Client: The target is the ribosomal subunit interface protein from Sinobacterium, with this sequence: MQKQLQLVFNHVESSDGLKELAATLLEKIESLNSDITSCHIVFAAEPNHQFSVTIEMQAMHNAFESTATDADAYSALRQAFKKLNRILQDHSGKLRASRYDSEQPVVEEPYDTDQEEAVA
The starting binder, an 89-residue minibinder, has this sequence: SEEERLLREVARAIREARRRDPRYRIVYFGFVKFPDGRMVSFSIDPEGRLEPEGGPTPEEFREALRRHARSLRRLLRRVRRYLRRLRRR

Folding the sequences together gives this model.
């Protein structure tokens, strides 16, 4: 029983299972997004046998957050990561449009020293 | 240091919340990826104990704490908000 497995406690066991899943989901989200530098995850037991999961991730020089709640802690974790991945994908699209690739018609930078060091 | 003080405050708040409501349970996991590909992690268990993992040097651990300082402050606020609800009962 998945819920019981996550609650079967040695104080460490349920957190180990959630930690392993979190590591797996983090690896997957890293393969789909760039420059994830840190991640923190909070699992909290709530009243009424609910679990909440909050993920804050630093990626692409920004911080992103998602939250989900479910009676099954593993489900809440998956939901939170799914939301986070969508947020990261949306942000990644903005970065590509403005910077990473393609011919960004950069109108911002060269206004200062557009030709200062062409010397040899 | 400031990061150490913050950790103590978080751990204390978690312990107090659990003392007042034994069903209160929170687990925090933090991960930092270093340029060489190493992952350094730490966790705070429901007893408020901090456990670093991955064998970080003191400098690596301090860097991990610094990167998570903002999230730790948010966690502290969340736990303190919960403590206020318990008082209203």
């Amino acid at each position: 029983m998945q819920k019981q497995l996550q609650l079967v406690f040695n104080h460490v066991e349920s957190s180990d299972g959630l930690k392993e899943l979190a590591a797996t989901l983090l690896e997957k989200i890293e393969s789909l997004n760039s420059d994830i530098t840190s991640c923190h995850i909070v699992f909290a037991a709530e009243p009424n046998h609910q679990f909440s999961v909050t993920i804050e991730m630093q990626a692409m020089h920004n911080a992103f957050e998602s939250t989900a709640t479910d009676a099954d802690a593993y489900s809440a974790l998956r939901q939170a990561f799914k939301k986070l991945n969508r947020i990261l994908q949306d942000h990644s699209g903005k970065l590509r449009a403005s910077r990473y690739d393609s011919e960004q018609p950069v109108v911002e930078e060269p206004y200062d020293t557009d030709q200062e060091e062409a010397v040899a | 240091s400031e990061e150490e003080r913050l950790l103590r405050e978080v751990a204390r708040a978690i312990r107090e919340a659990r003392r007042r409501d034994p069903r209160y349970r929170i687990v925090y996991f933090g991960f930092v990826k270093f340029p060489d590909g190493r992952m350094v992690s730490f966790s705070i268990d429901p007893e408020g104990r901090l456990e670093p993992e991955g064998g970080p040097t003191p400098e690596e651990f301090r860097e991990a704490l610094r990167r998570h300082a903002r999230s730790l402050r948010r966690l502290l606020r969340r736990v303190r908000r919960y403590l206020r609800r318990l008082r209203r009962r």
Which part of the target is in play?

Consultant: Mainly the target strand running from T37 to E46, together with helix residues beside it, such as S15, L18, K19, A22, A23 and L26. That surface mixes greasy patches with charged groups: K19 is basic, E30 and E46 are acidic. The models, and the direction of every binding change discussed here, come from computation and have not been checked by experiment.

Client: Take G30A+F34L first. Both positions are in the binder's first strand, but the starting design has no trustworthy modelled placement, so the old contacts are unknown. Might this variant be expected to bind the target more poorly?

Consultant: No; it is predicted to bind far better, and both substitutions enter the baseline. A30 lies lightly against the target's C39 and H40, while L34 has no lasting contact. Alanine is less flexible than glycine, which may steady the strand, but the two changes came together and can't be credited separately.

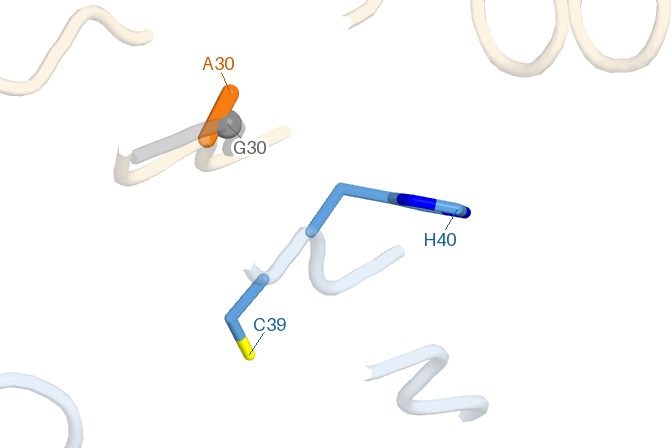
Close-up of G30A with target residues C39 and H40; the old side chain is gray, the new one orange and the target blue. In every panel, a dashed line is a polar contact in that particular model; some don't hold up in repeat predictions, and the text doesn't count them.

Client: Next is Y28L, in the same strand. Y28 rests on the target's H40 and V42. Describe the binding consequence.

Consultant: Improvement, by prediction, and L28 joins the baseline. L28 itself keeps H40 but loses V42, so the gain probably isn't local. The whole pose shifts: F31 now meets A22, Y24 meets A44, and the K33 side chain hydrogen-bonds to the backbone of I36. Those new contacts may outweigh the ones I26 and V27 give up.

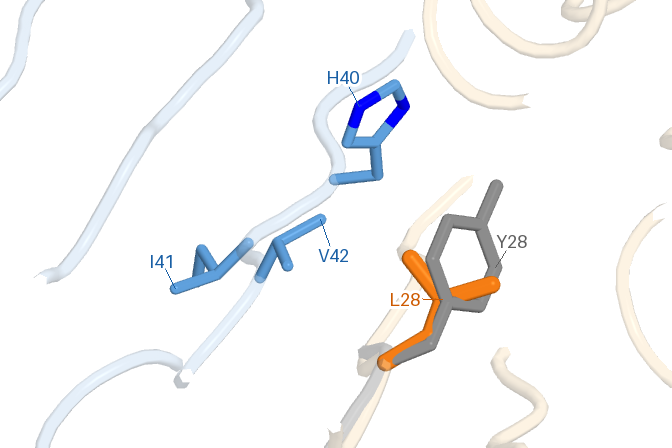
Close-up of Y28L with target residues H40, I41 and V42.

Client: Now R23K+I26L. R23 sits in the loop before the first strand and lies against the target's Q4 and P47. I26, in the strand, lightly touches V42, F43 and A44. Could the pair boost the avidity of the binder for the target?

Consultant: No, it is predicted to weaken binding, and by a large margin, so the baseline is unchanged. K23 loses Q4 and P47 and only grazes A45, while L26 settles on V42. Contacts from Y24, F31 and V32 go too. Lost contact around the loop is a plausible cause, though this variant can't separate the two substitutions.

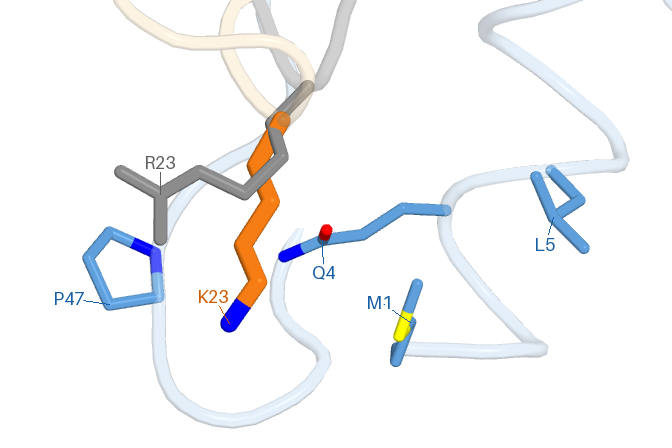
Close-up of R23K with target residues M1, Q4, L5 and P47.

Client: What about R23I alone, which replaces the same arginine on Q4 and P47 with a greasy side chain? Is it a stronger binder than the baseline?

Consultant: No, weaker by prediction, so R23 stays. I23 makes only slight contact with A45, E46 and P47. I26 and V27 gain contacts with A44 and F43, but Y24, F31 and V32 lose some. Isoleucine is shorter than arginine and uncharged, which may be why it doesn't replace the old contact.

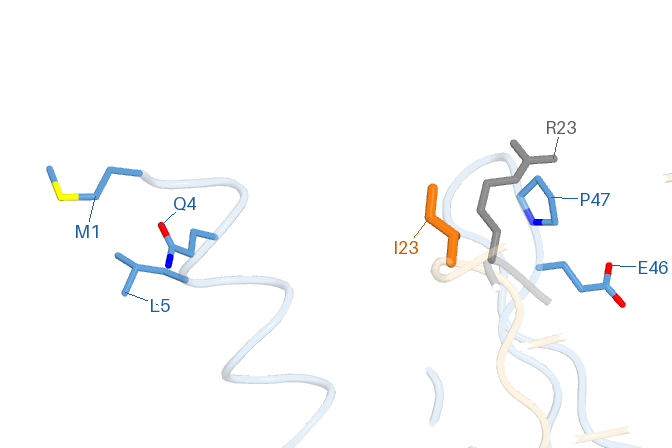
Close-up of R23I with target residues M1, Q4, L5, E46 and P47.

Client: And R23D, which puts an acid where the arginine met Q4 and P47? What's the binding verdict?

Consultant: Unfavorable: weaker binding is predicted, and the baseline stands. D23 reaches neither Q4 nor P47, and sits loosely by A45 and E46. Aspartate is short, and its negative charge is poorly matched to E46. Since lysine and isoleucine also lose most of the arginine's contact, that loss is the explanation that fits all of them.

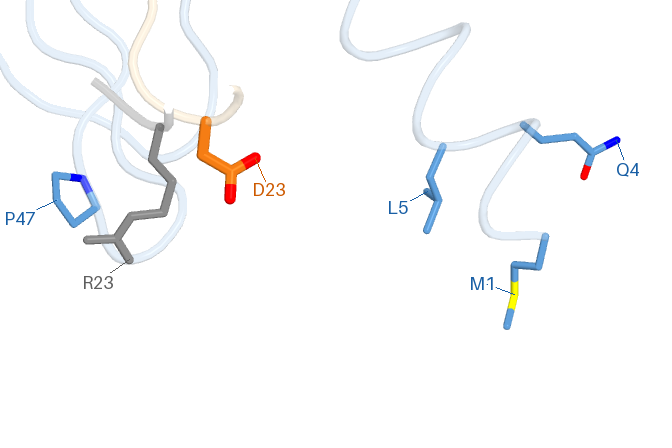
Close-up of R23D with target residues M1, Q4, L5 and P47.

Client: Consider R25V+F29I+E53D. In the first strand, R25 touches F9 and F29 covers S15, L18, K19 and F43; their backbones pair with A45 and I41. In the third strand, E53 forms a salt bridge with K19. In what direction, if any, would this move binding to the target?

Consultant: Downward, according to the prediction, so none of the three is kept. V25 and I29 keep their backbone pairing; V25 rests on A45, and I29 still covers K19 and F43 but not S15 or L18. D53 has no lasting contact. Aspartate is one carbon shorter than glutamate, which may explain the lost salt bridge, but the decline belongs to the whole set.

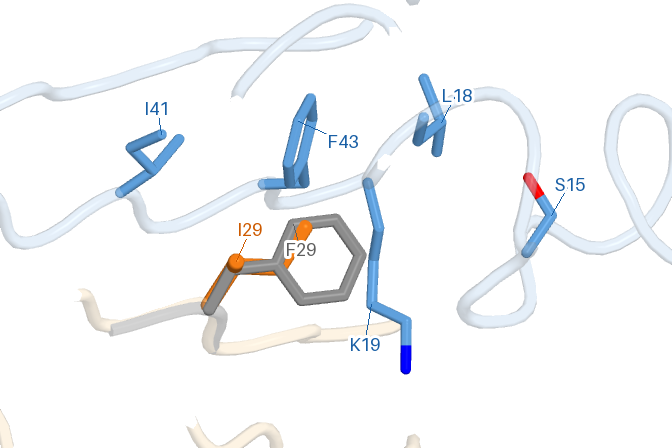
Close-up of F29I with target residues S15, L18, K19, I41 and F43.

Client: Then R23E+R74W. R23 has its contacts with Q4 and P47, and R74, in the binder's second helix, has a salt bridge with the target's E56. Might this variant be expected to bind more poorly?

Consultant: Yes, much poorer binding is expected, and both arginines remain. E23 only skims A45 and H49, while W74 moves onto T54. Tryptophan carries no charge, so the salt bridge with E56 is gone. That loss and the one at the loop could both contribute; the variant doesn't say how much each matters.

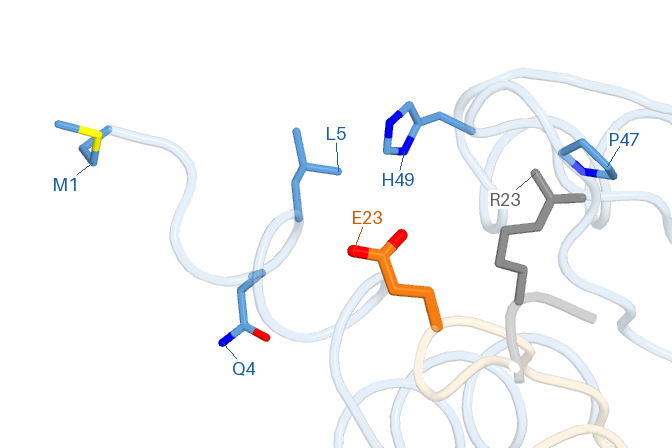
Close-up of R23E with target residues M1, Q4, L5, P47 and H49.

Client: Now L28D+R70K+R78A. L28 sits on H40. In the second helix, R70 lightly touches Q58, and R78 has a salt bridge with the target's E65. Describe the binding consequence.

Consultant: Decline, and a large one by prediction; the baseline is unchanged. The variant has no reliable modelled placement, so no new contacts can be read. A charged aspartate is a poor substitute for leucine in a strand that pairs with the target, and alanine can't form R78's salt bridge. Either could contribute.

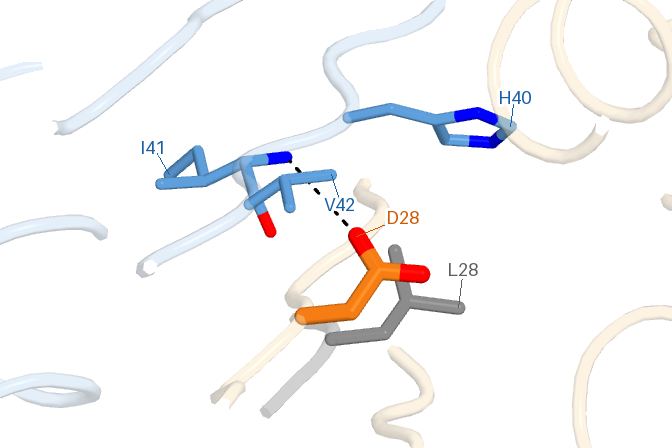
Close-up of L28D with target residues H40, I41 and V42.

Client: R25Q+F29I returns to two strand positions: R25 on F9, and F29 across S15, L18, K19 and F43. Could it boost the avidity of the binder for the target?

Consultant: No, binding likely stays level, and the baseline keeps R25 and F29. Q25 retains only the backbone pairing with A45. I29 holds L18, K19 and F43 and its pairing with I41. V27 and P46 pick up F9, which may compensate for the arginine's lost contact there.

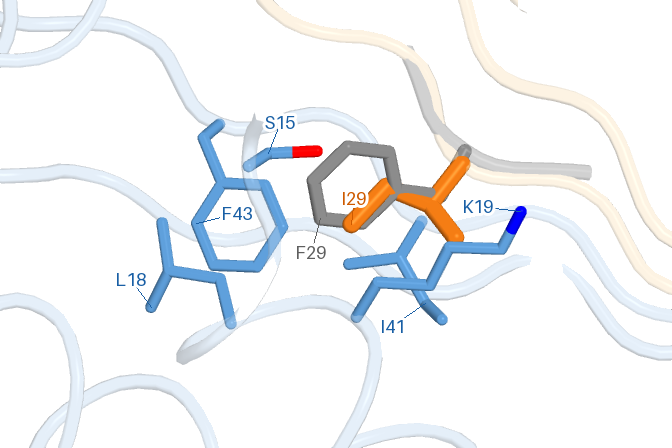
Close-up of F29I with target residues S15, L18, K19, I41 and F43.

Client: What of H68L, in the second helix? H68 hydrogen-bonds to S38 and H40 and also lies against C39. Is this variant a stronger binder than the baseline?

Consultant: No, far weaker by prediction, so H68 stays. L68 only brushes H40, the pose shifts, and Y24 and F31 lose contacts with A44 and A22. Leucine's side chain can't hydrogen-bond, so the loss of those polar links is a likely reason.

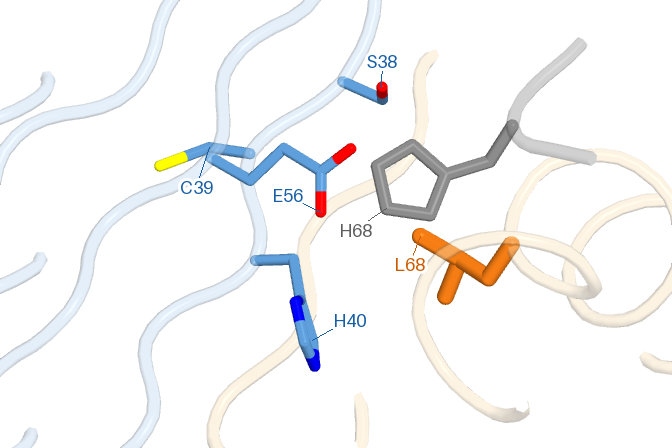
Close-up of H68L with target residues S38, C39, H40 and E56.

Client: Next, I26D+L28Y+A30Q, all in the first strand. I26 lightly touches V42, F43 and A44, while L28 and A30 both rest on H40. What's the binding verdict?

Consultant: Unfavorable: much weaker binding is predicted, and all three substitutions are dropped. No dependable placement emerges, so there are no new contacts to describe. Aspartate brings a charge to a spot facing mostly greasy residues, which makes it a reasonable suspect, but nothing here isolates it.

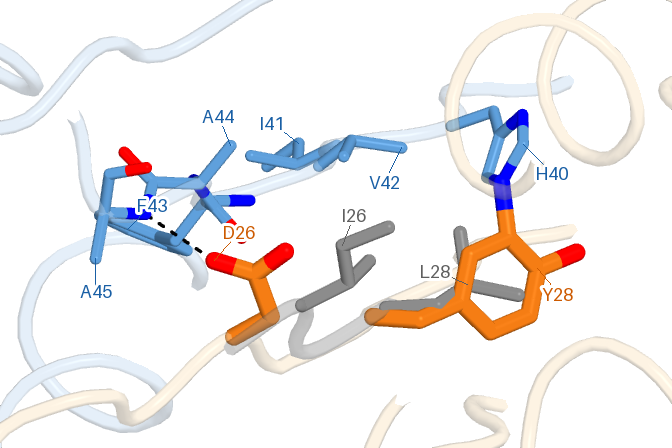
Close-up of I26D and L28Y with target residues H40, I41, V42, F43, A44 and A45.

Client: Consider S41R+Y82H+R88M. S41 is in the second strand, Y82 in the second helix and R88 in the loop at the chain's end. None has a lasting contact with the target. In what direction, if any, would this move binding?

Consultant: Downward, by prediction, so the baseline is kept. The new residues don't touch the target steadily either. Elsewhere, H68 loses its hydrogen bond to S38, Y24 leaves A44 and E53 leaves K19. Those losses fit the decline, but the contacts don't show how such distant substitutions cause them.

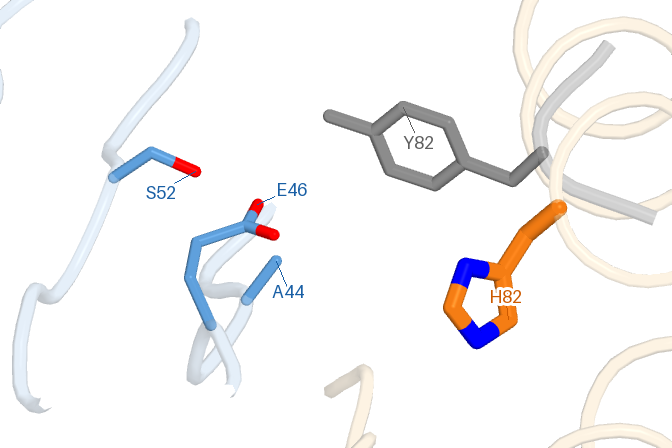
Close-up of Y82H with target residues A44, E46 and S52.

Client: Now R23D+F29A+K33V. R23 and F29 have the contacts already described. K33, also in the first strand, has a salt bridge with the target's E30 and a side-chain hydrogen bond to the backbone of I36. Might this variant be expected to bind more poorly?

Consultant: Yes, far poorer binding is expected, and the baseline doesn't change. D23 has only weak contact, A29 keeps its backbone pairing but no side-chain contact, and V33 keeps T37 without the salt bridge. Alanine is small and valine uncharged, so less grip is unsurprising, though the shares can't be divided.

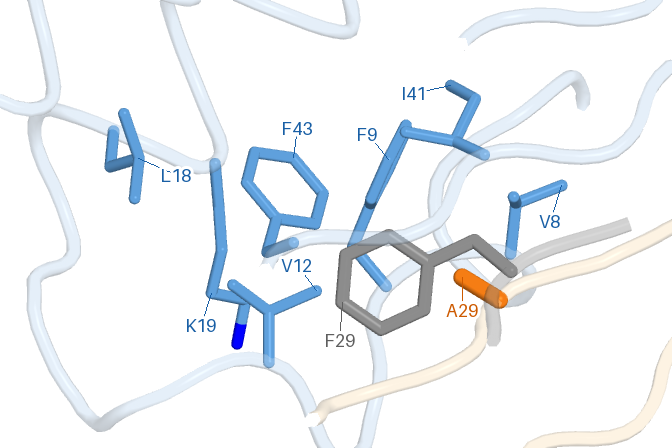
Close-up of F29A with target residues V8, F9, V12, L18, K19, I41 and F43.

Client: R25Y+L28Y+F29I reworks the first strand. R25 touches F9, L28 touches H40, and F29 covers S15, L18, K19 and F43. Describe the binding consequence.

Consultant: Improvement, by prediction, and all three enter the baseline. Y25 now covers L18, A45 and F51, Y28 reaches H40 and V42, and I29 is left with K19 and its backbone pairing. The pose shifts, and R78 gains a salt bridge with E46. Tyrosine's large aromatic ring suits the greasy ground around L18 and F51, a possible reason, but the gain belongs to the trio.

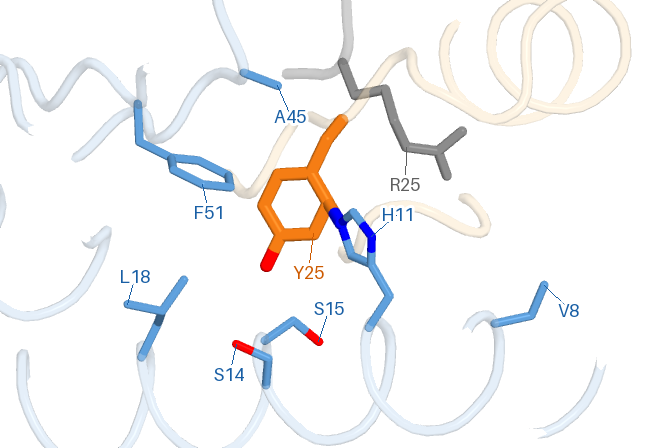
Close-up of R25Y with target residues V8, H11, S14, S15, L18, A45 and F51.

Client: What about F31Y? F31, in the first strand, sits against A23, L26 and C39, and its backbone pairs with C39. Could the substitution boost the avidity of the binder for the target?

Consultant: No, binding likely stays level, so F31 remains. Y31 keeps L26, C39 and the backbone pairing, and its side chain hydrogen-bonds to the backbone of A23. The two residues differ by one hydroxyl, so similar binding is easy to accept.

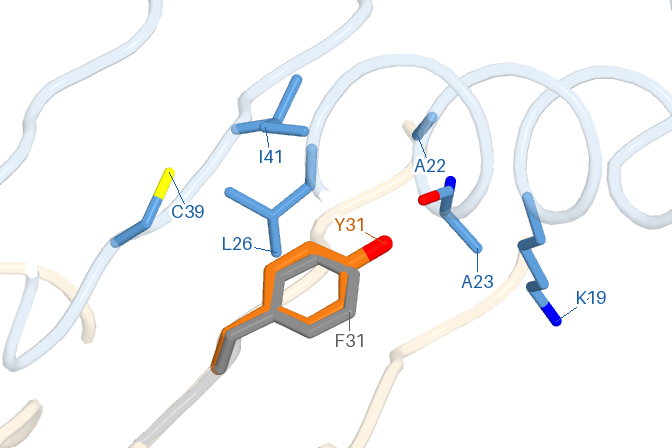
Close-up of F31Y with target residues K19, A22, A23, L26, C39 and I41.

Client: Then R67P, in the second helix, where R67 lightly touches T37. Is it a stronger binder than the baseline?

Consultant: No, equivalent by prediction, and the arginine is kept. P67 has a similarly slight contact, with S38. F31 gains A22, and E53 gains a salt bridge with K19. With so little contact at position 67 before or after, a small effect is plausible.

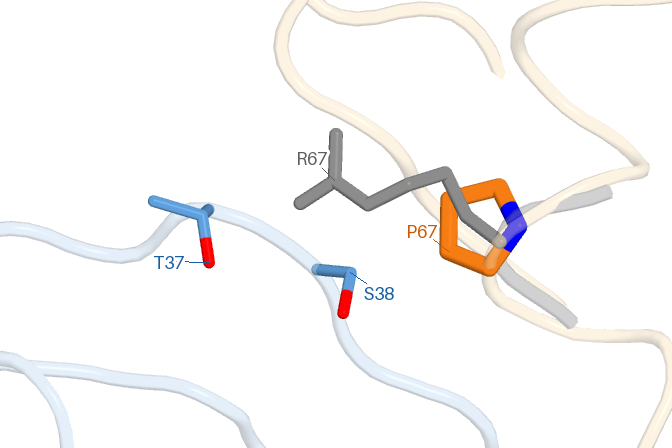
Close-up of R67P with target residues T37 and S38.

Client: Now Y25L+K33Y+P46H. Y25 covers L18, A45 and F51; K33 has its salt bridge with E30 and its bond to I36; P46, in a loop, grazes S15. What's the binding verdict?

Consultant: Indifferent: no real change is predicted, and the baseline stays. L25 turns to V8 and F9, Y33 lies along L26, E30, I36 and T37, and H46 meets F9. Greasy and aromatic contacts may make up for the lost salt bridge.

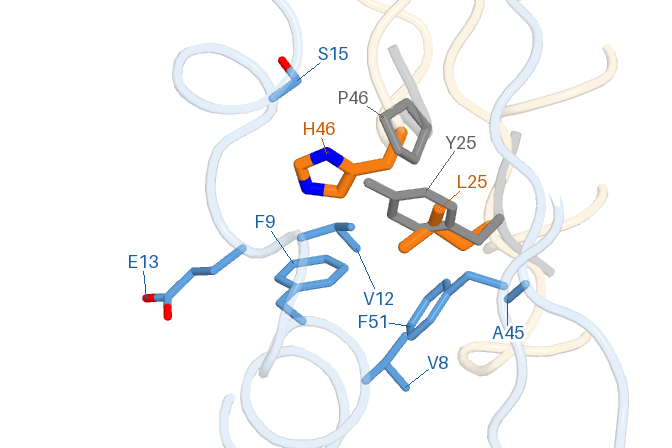
Close-up of Y25L and P46H with target residues V8, F9, V12, E13, S15, A45 and F51.

Client: R23K+H68L revisits two positions. In the present baseline R23 only grazes A45, and H68 lies on C39 and H40 without a hydrogen bond. In what direction, if any, would this move binding?

Consultant: No direction; it is predicted to stay put, and the baseline keeps R23 and H68. K23 still grazes A45, and L68 rests on H40. Both replaced residues had less to lose in this pose than in the earlier one, which may be why the pair is tolerated.

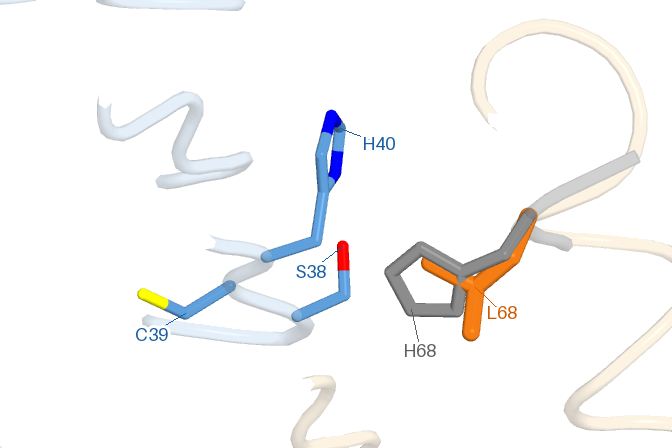
Close-up of H68L with target residues S38, C39 and H40.

Client: And V27M+E47V? V27, in the first strand, touches F43 and pairs with its backbone; E47, in a loop, has no lasting contact. Might this variant be expected to bind more poorly?

Consultant: No; binding should be similar, and neither substitution is adopted. M27 spreads over S15, L18, K19 and F43 and keeps the pairing, while V47 still touches nothing steadily. Methionine is longer than valine, which fits its wider contact, but that brings no predicted gain.

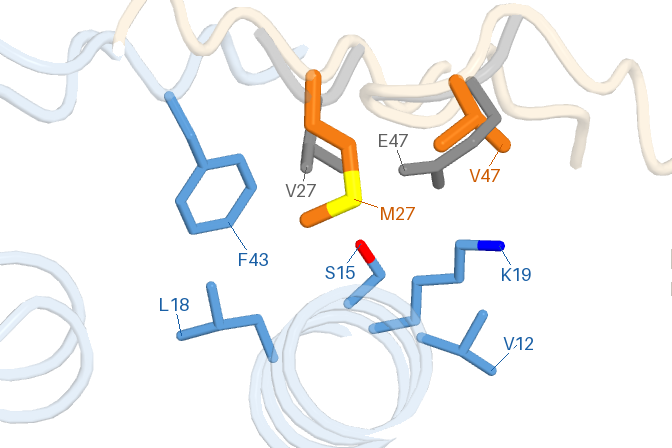
Close-up of V27M and E47V with target residues V12, S15, L18, K19 and F43.

Client: Which design comes out best overall, then?

Consultant: The R25Y+L28Y+F29I variant, built on the earlier changes. Relative to the start it carries R25Y, F29I, G30A and F34L; position 28 went to leucine and came back to tyrosine. It is predicted to bind far better than the starting design, with this sequence: SEEERLLREVARAIREARRRDPRYYIVYIAFVKLPDGRMVSFSIDPEGRLEPEGGPTPEEFREALRRHARSLRRLLRRVRRYLRRLRRR

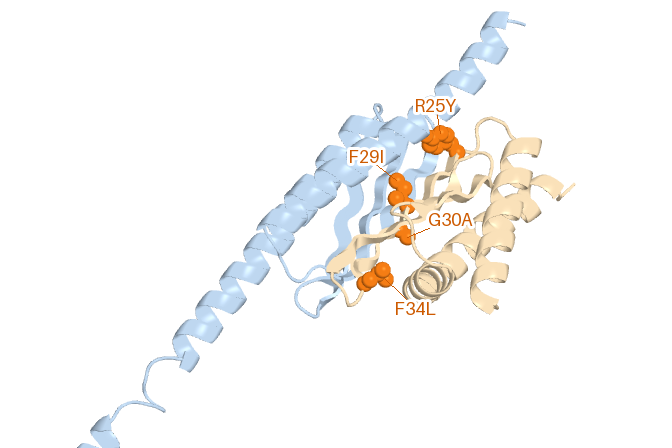
The whole final complex, with the target pale blue, the binder pale orange and the side chains that differ from the start shown as orange spheres.

Client: So what does this target want from a binder?

Consultant: The predictions favor a first strand that pairs with the target's strand through the backbones of Y25, V27, I29, F31 and K33, with side chains suited to each neighbor. Position 25 can be tyrosine beside L18 and F51, though leucine held level in a combination. Position 28 takes tyrosine or leucine against H40. Position 29 takes isoleucine, position 31 phenylalanine or tyrosine near A23 and L26.

Charge should be matched at the edges: K33 with E30, R74 with E56, R78 with E46, and E51 with K19. Variants that removed the arginine at 74 or 78 were predicted to fall sharply, but always alongside other changes, and K33Y was tolerated in company.

Two lessons depend on the pose. R23 and H68 mattered when they had firm contacts, and swapping them together was neutral once those had weakened. What to avoid is an acid at position 26 or 28, or alanine at 29; each appeared only in combinations predicted to be far worse, so the warning is sensible rather than proven.